Engineer: The target is a DUF1772 domain-containing protein from Mizuhopecten yessoensis: MEKEMVGEICKVSATAFCGLFAGSALGSNYTTMPALMKIEDTSALRVGWKHHFLLGAKMMPCLALGSMLSGGVACYLDNTDAKYYWLAGAGCMAFILPYTKAVMLSDIHKLLKDDVIEERGADWVRENINTWDKRHFVRSMASTVGFGIFLYALYNRK

The starting design is a 63-residue minibinder: LLDYLMSLSPDELEELFFEIVFELFVWLYYDDDFDFDEFLEEVWGDSPRGRRLIRRWRRRYRR

Predicted starting complex, target first:
């Protein structure tokens, strides 16, 4: 197996996984969450949000890991100055993980408890779901920036 | 390192990838004040691979 071929596959894979992540994340911000927020019953809203989150919690780490690992390999195998673009894009994707842990996790855990409305009130729950959407938008922007970097590097690759 | 990965079959690479994703998932979401066991079942429990990964994790942490 030639390392040159592996490098090219990783460049395409890093870009593809990143684009899928960014598209899915923006889809949440611009379609799924606005639709959910139209639900007036906060209990129903919270259930909808919970399942949206749980389904994404399986898929999105796969896309992020695939992109950042592929981008890392592309960087390692590239002997030109272009390797820094692969590193930068992989860094954008890698940023998402500690950001989620440091910024979002505590409130996610609170919202996942079945008695959260009784414990904290309906207004708190609705506001914190909205805050989750805004914090998720930061992840969407980070992946979009990474996607732009990967696309530039891919278009100009040799 | 890379030579080892290149020696793996597609099935072996897929299994390795999901093992890494699972460990990353645990690192990302684990919290002592949270029913993490039930959370793992809800996210990973629908597939044979996910159930296998959960059982391996339980053996490490529940002894």
């Amino acid at each position: 197996m030639e390392k040159e071929m592996v490098g090219e596959i990783c460049k395409v894979s890093a870009t593809a996984f990143c684009g899928l992540f960014a598209g899915s994340a923006l889809g949440s911000n611009y379609t799924t969450m606005p639709a959910l927020m139209k639900i007036e019953d906060t209990s129903a809203l919270r259930v909808g949000w919970k399942h949206h989150f749980l389904l994404g919690a399986k898929m999105m780490p796969c896309l992020a890991l695939g992109s950042m690992l592929s981008g890392g390999v592309a960087c390692y195998l590239d002997n030109t100055d272009a390797k820094y673009y692969w590193l930068a894009g992989a860094g954008c994707m890698a940023f998402i993980l500690p950001y989620t842990k440091a910024v979002m996790l505590s409130d996610i855990h609170k919202l996942l408890k079945d008695d959260v409305i009784e414990e904290r009130g309906a207004d708190w729950v609705r506001e914190n779901i909205n805050t989750w959407d805004k914090r998720h938008f930061v992840r969407s922007m980070a992946s979009t920036v990474g996607f732009g970097i990967f696309l530039y590097a891919l278009y100009n690759r040799k | 390192l890379l030579d080892y990965l290149m020696s793996l079959s597609p099935d072996e690479l897929e299994e390795l990838f999901f093992e890494i994703v699972f460990e990353l998932f645990v690192w990302l979401y684990y919290d002592d004040d949270f029913d993490f066991d039930e959370f793992l079942e809800e996210v990973w429990g629908d597939s044979p691979r996910g159930r296998r990964l959960i059982r391996r994790w339980r053996r490490r942490y529940r002894r």

Where does it sit?

Analyst: Across a largely helical surface. Binder helix 2 runs from target C62 and L65 to K101 and H109, helix 3 covers target F53 and L54, and helix 1 reaches target V6 and L77. The structures are modelled, so every effect on binding is a prediction, not a measurement.

Engineer: With the start as the running best, is the binder mutant L28→D plus Y29→W better, worse or the same?

Analyst: Far worse, by prediction. Binder L28 lies against target T100 and K101, while Y29 meets target F53 and L105 and makes a backbone hydrogen bond with H109. The mutant has no reliable placement. A buried charge or an oversized ring could each be responsible.

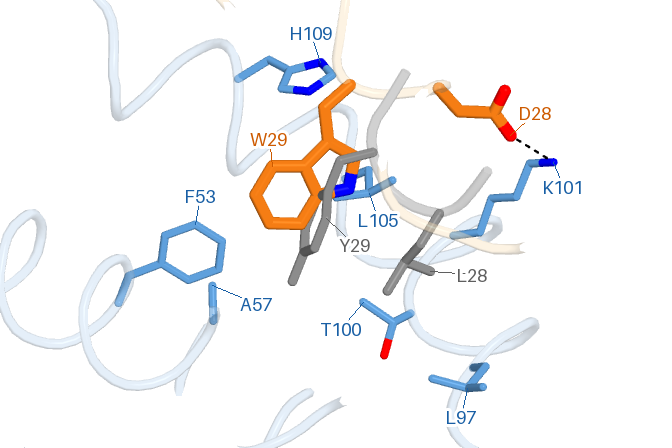
L28→D and Y29→W, with old side chains gray, new ones orange, and target residues including F53, K101 and H109 blue. In every panel, a dashed line is a polar contact in that particular model; a bond that most other predictions lack is treated as absent in the text.

Engineer: Is F18→L with Y29→I a poorer binder than the running best?

Analyst: Yes, it is predicted to be poorer. Both mutations remove aromatic rings, one from target C62 and the other from target F53 and L105. Smaller side chains may cover these surfaces less well, but the mutant's position is uncertain and neither mutation is isolated.

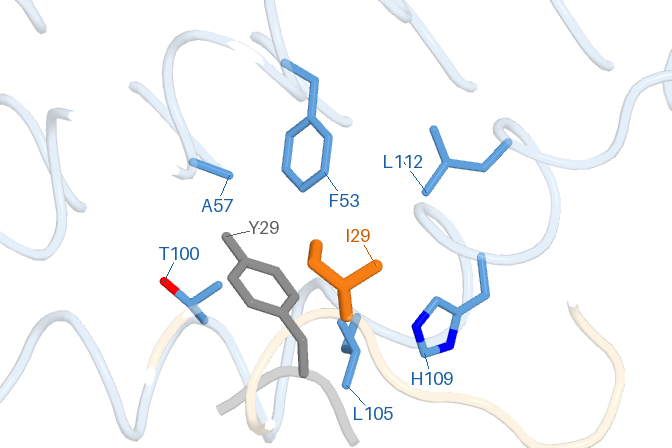
Y29→I near target F53, L105 and H109.

Engineer: Y29→E with Y30→A: good idea or bad idea for binding?

Analyst: Bad idea; predicted binding drops sharply, and no dependable arrangement emerges. Binder Y30 only grazes target K101 and L105, so the more engaged Y29 is the likelier cause, though this pair cannot establish that.

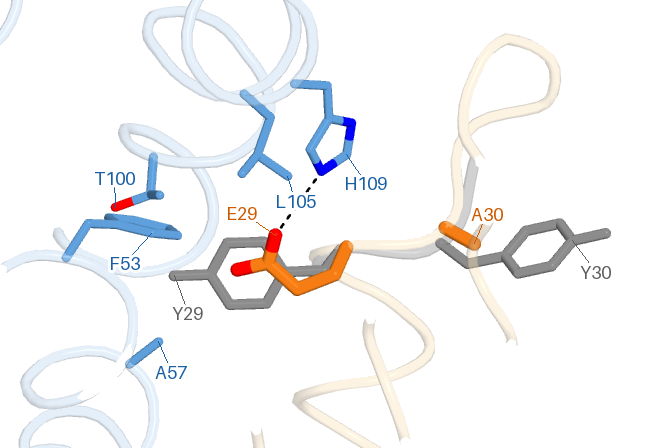
Y29→E and Y30→A with target F53, L105 and H109.

Engineer: Is binding lost with Y29→E alone?

Analyst: Yes, predicted binding declines steeply, again without a settled placement. This mutation is enough by itself. Glutamate probably suits target F53 and L105 poorly because it puts a charge where a ring covered nonpolar surface.

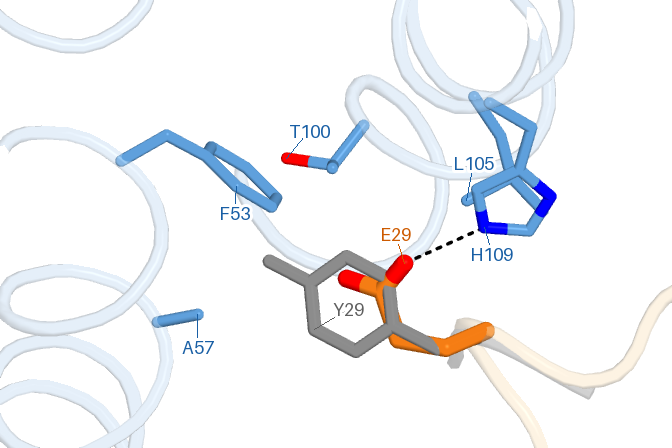
Y29→E beside target F53, L105 and H109.

Engineer: Is F25→L better, worse or the same as the running best?

Analyst: About the same in the prediction, so it is not kept. Phenylalanine touches target A57, whereas leucine touches target P61. Binder V43 picks up target A57, while binder F39 loses target F53 and L112. The hydrophobic packing seems to rearrange without net benefit.

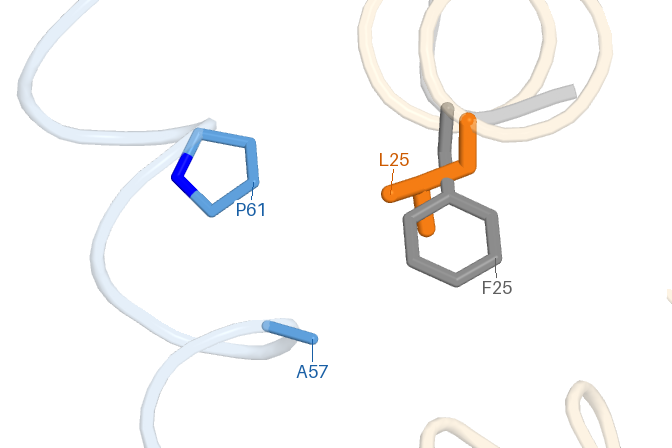
F25→L beside target A57 and P61.

Engineer: Is the E42→G mutant a poorer binder?

Analyst: Yes, it is computed to be poorer, and cannot be placed with confidence. Binder E42 forms a salt bridge with target K50 and rests on L54. Glycine removes that side chain and may also loosen helix 3.

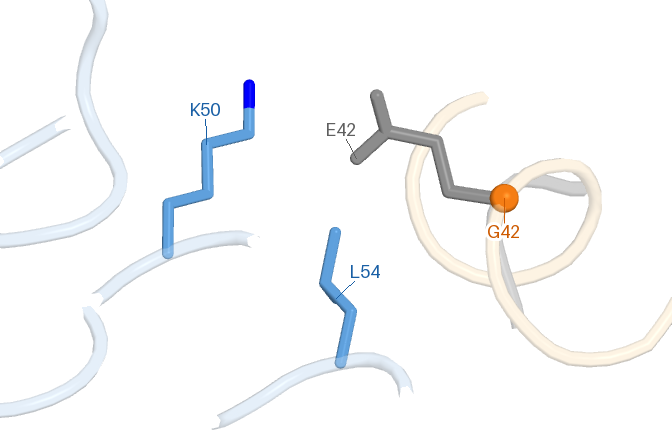
E42→G near target K50 and L54.

Engineer: Y30→K: good idea or bad idea?

Analyst: Neither, really. Predicted binding holds about steady, and the running best stays. This loop position goes from brushing target K101 and L105 to having no lasting contact, while binder M6 gains target E2. The tyrosine apparently contributes little.

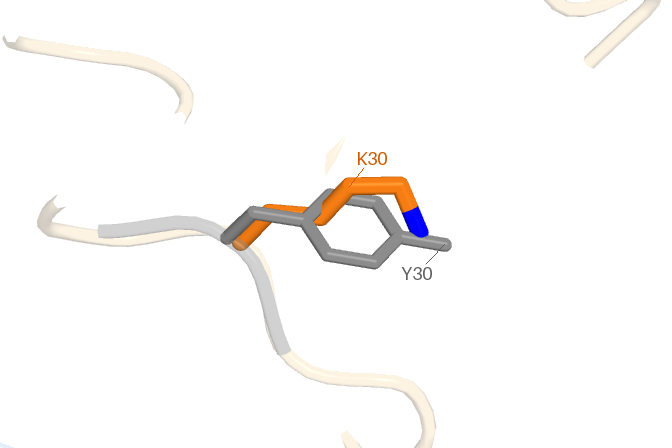
Y30→K, with no target residue close enough to draw.

Engineer: Is binding lost with F39→M?

Analyst: No, a gain is predicted, making this the running best. In helix 3, methionine keeps target F53 and L54 but releases L112; its flexible chain may fit more comfortably than a ring. Binder M6 gains target E2. The improvement comes despite binder E38 nearing the like-charged target D114 and binder E42 losing its bridge to target K50, which suggests that bridge is dispensable.

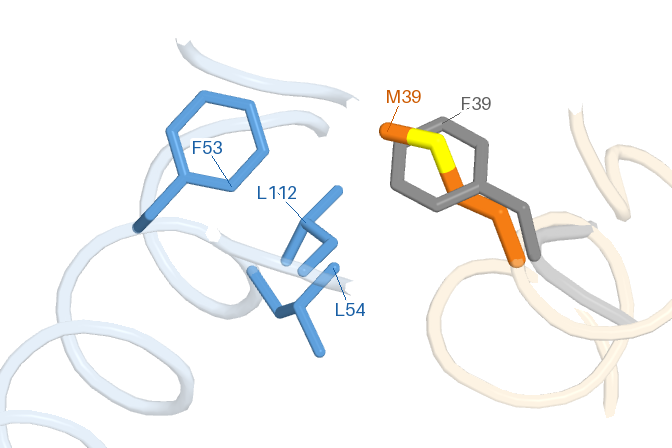
F39→M beside target F53, L54 and L112.

Engineer: Is L28→Y better, worse or the same as this new running best?

Analyst: Far worse, as modelled, with no trustworthy bound position. Leucine sits against target T100 and K101, where there is probably too little room for a tyrosine ring.

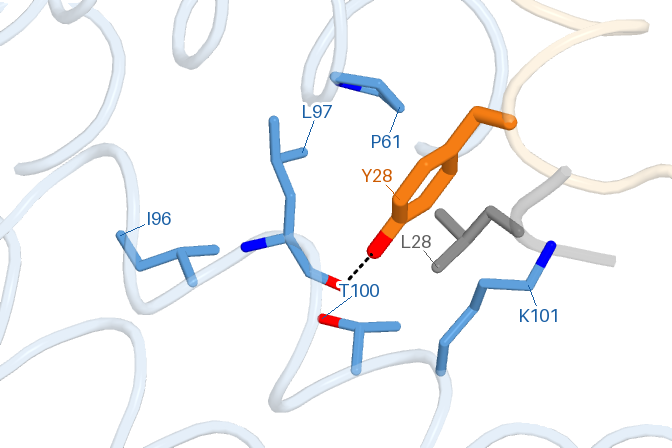
L28→Y among target residues including L97, T100 and K101.

Engineer: Is F18→L with F34→Y a poorer binder?

Analyst: Yes, it is expected to be poorer. Binder position 18 loses its hold on target C62, while tyrosine at loop position 34 retains target H109 and L112. The lost contact is a plausible cause, but the added hydroxyl could also carry a cost.

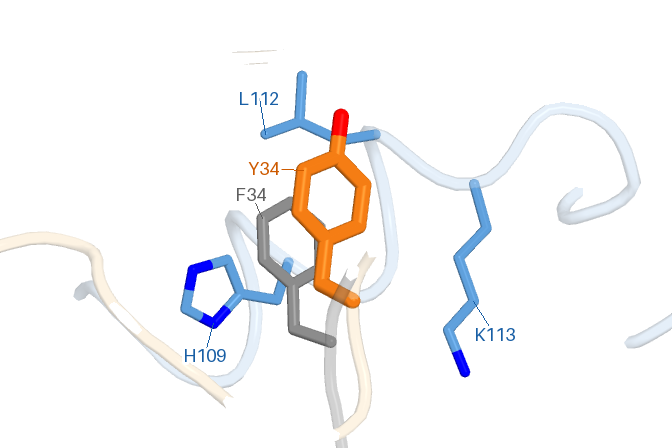
F34→Y near target H109, L112 and K113.

Engineer: W27→M: good idea or bad idea?

Analyst: Bad idea; computed binding falls a long way. The backbone hydrogen bond to target K101 survives, but tryptophan's packing against L97 and K101 disappears, so its broad ring seems important. Binder D3 and M6 also lose their contacts with target K3. New contacts from binder L28, Y29 and E42 to target L97, A57 and K50, respectively, do not compensate.

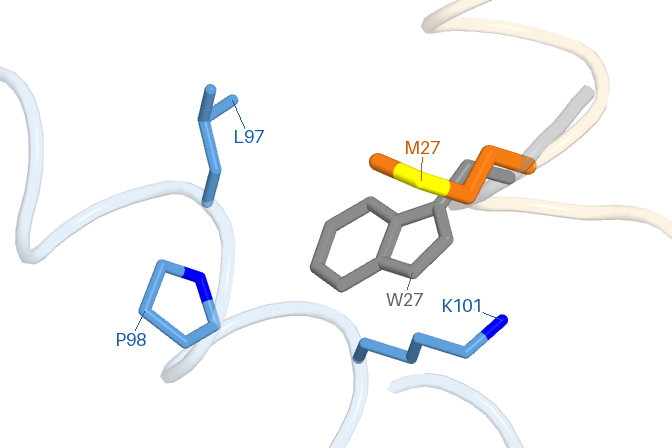
W27→M beside target L97, P98 and K101.

Engineer: Is binding lost with L28→I plus Y30→A?

Analyst: No, predicted binding improves, and both join the running best. Isoleucine keeps target T100 and K101 and adds L97, while position 30 has no stable contact before or after. A better hydrophobic fit is plausible, but the credit belongs to the pair.

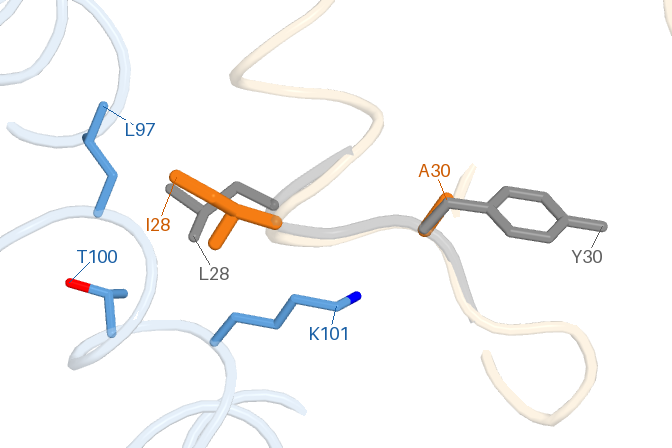
L28→I and Y30→A with target L97, T100 and K101.

Engineer: Is L24→A better, worse or the same?

Analyst: Better, by prediction, and it is carried forward. Leucine rests on target L65 and L97, whereas alanine only skims L65. Yet binder F17 and I20 gain target L69, and binder V21 gains target P61. Removing bulk may let helix 2 settle closer.

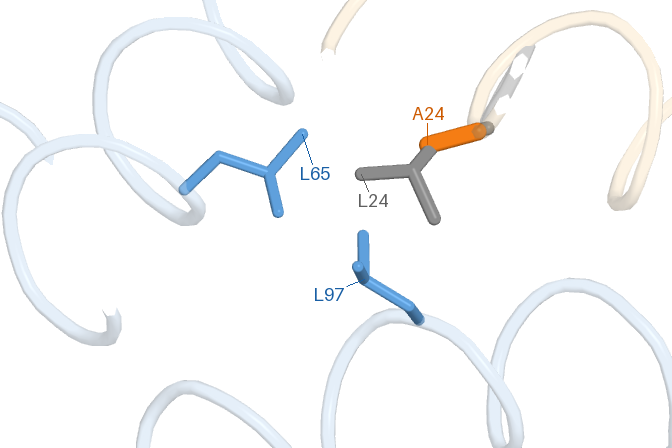
L24→A near target L65 and L97.

Engineer: Is the L2→I mutant a poorer binder?

Analyst: No, it is modelled as roughly equivalent, and is not kept. This helix 1 residue holds target Y76 and trades L77 for V73, one nonpolar partner for another. Binder Y29 gains target T100, while binder V21 loses target P61.

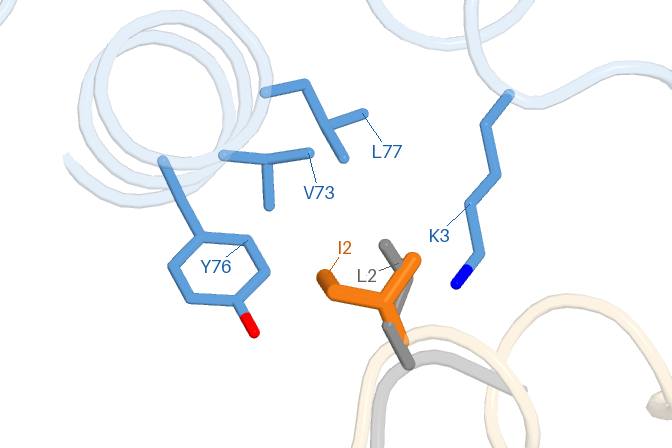
L2→I near target V73, Y76 and L77.

Engineer: L1→M: good idea or bad idea?

Analyst: Good idea; predicted affinity rises, and this becomes the running best. Neither side chain keeps a steady hold on the target, so the contacts do not explain the gain.

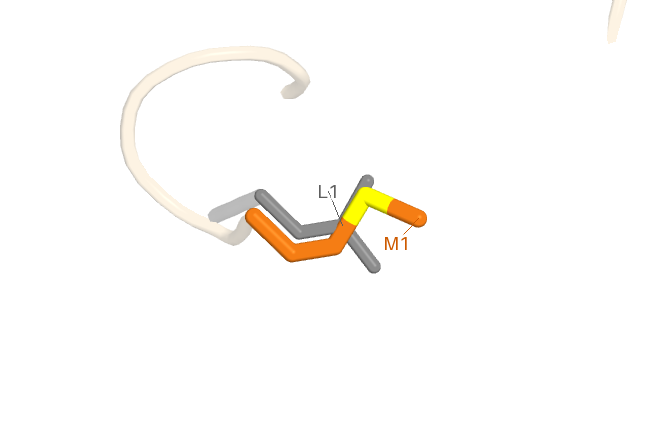
L1→M, with no target residue near enough to show.

Engineer: Is binding lost with D3→E plus M39→T?

Analyst: Yes, predicted binding declines. The salt bridge from binder position 3 to target K3 fades to a marginal contact. At binder position 39, packing against target F53 and L54 gives way to a light touch on L54 and L112. Either loss could matter.

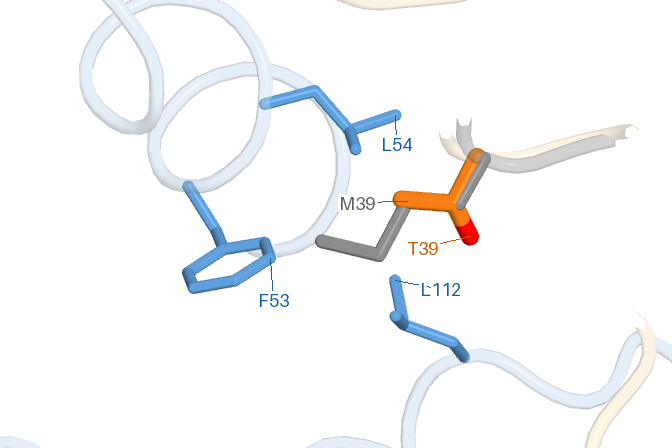
M39→T beside target F53, L54 and L112.

Engineer: Is F17→L better, worse or the same as the running best?

Analyst: Far worse in the prediction. The ring on helix 2 spans target C62, L65, G66 and L69, while leucine scarcely reaches G66 and L69. Binder M6 also loses target E2. Having no side chain, target G66 probably leaves a hollow that a ring covers well.

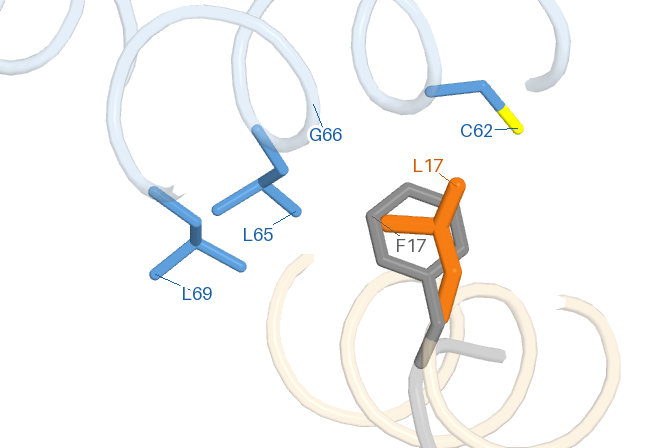
F17→L against target C62, L65, G66 and L69.

Engineer: Is D3→E alone a poorer binder?

Analyst: No, it is predicted to be about equivalent, so binder D3 stays. Either acid forms the salt bridge with target K3. That points to M39→T in the earlier pair, perhaps because threonine is too short and polar for target F53 and L54.

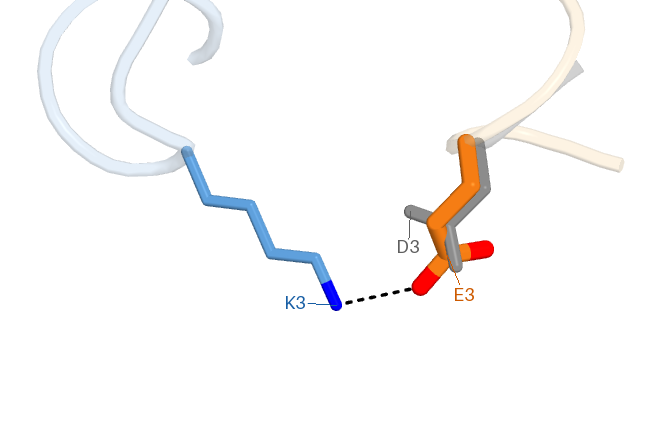
D3→E beside target K3.

Engineer: F17→M: good idea or bad idea?

Analyst: Bad idea; expected binding drops. Methionine retains target L65 but loses C62, G66 and L69, and binder V43 loses target A57. The penalty is smaller than with leucine, but hydrophobicity alone seems unable to replace the ring.

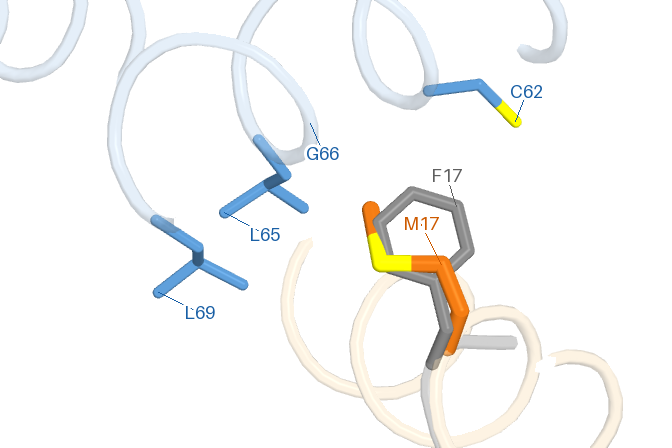
F17→M against target C62, L65, G66 and L69.

Engineer: Which design is best overall?

Analyst: The one carrying L1→M, L24→A, L28→I, Y30→A and F39→M. It has a confidently modelled interface and is predicted to bind far better than the start: MLDYLMSLSPDELEELFFEIVFEAFVWIYADDDFDFDEMLEEVWGDSPRGRRLIRRWRRRYRR

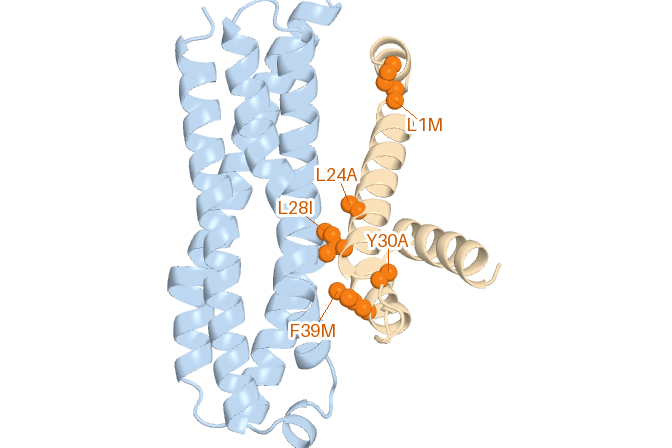
The final complex, with the target pale blue, the binder pale orange and the side chains that differ from the start as orange spheres.

Engineer: What does this target want from a binder?

Analyst: The predictions favor a hydrophobic helix 2 with aromatic anchors: binder F17 over target C62 to L69, binder W27 on target L97 and K101, and binder Y29 against target F53 and L105. Between them they favor modest size, with alanine at binder position 24 and isoleucine at 28, the latter supported only alongside alanine at 30. On helix 3, they prefer methionine at 39 against target F53 and L54. Methionine is also favored at binder position 1, for no evident reason, while positions 2, 3 and 25 tolerate similar side chains.

They argue against giving up the anchor rings, and against glutamate at binder position 29, tyrosine at 28, glycine at 42 and probably threonine at 39. A smaller side chain can still be favored, apparently when it lets its neighbors fit the target more closely.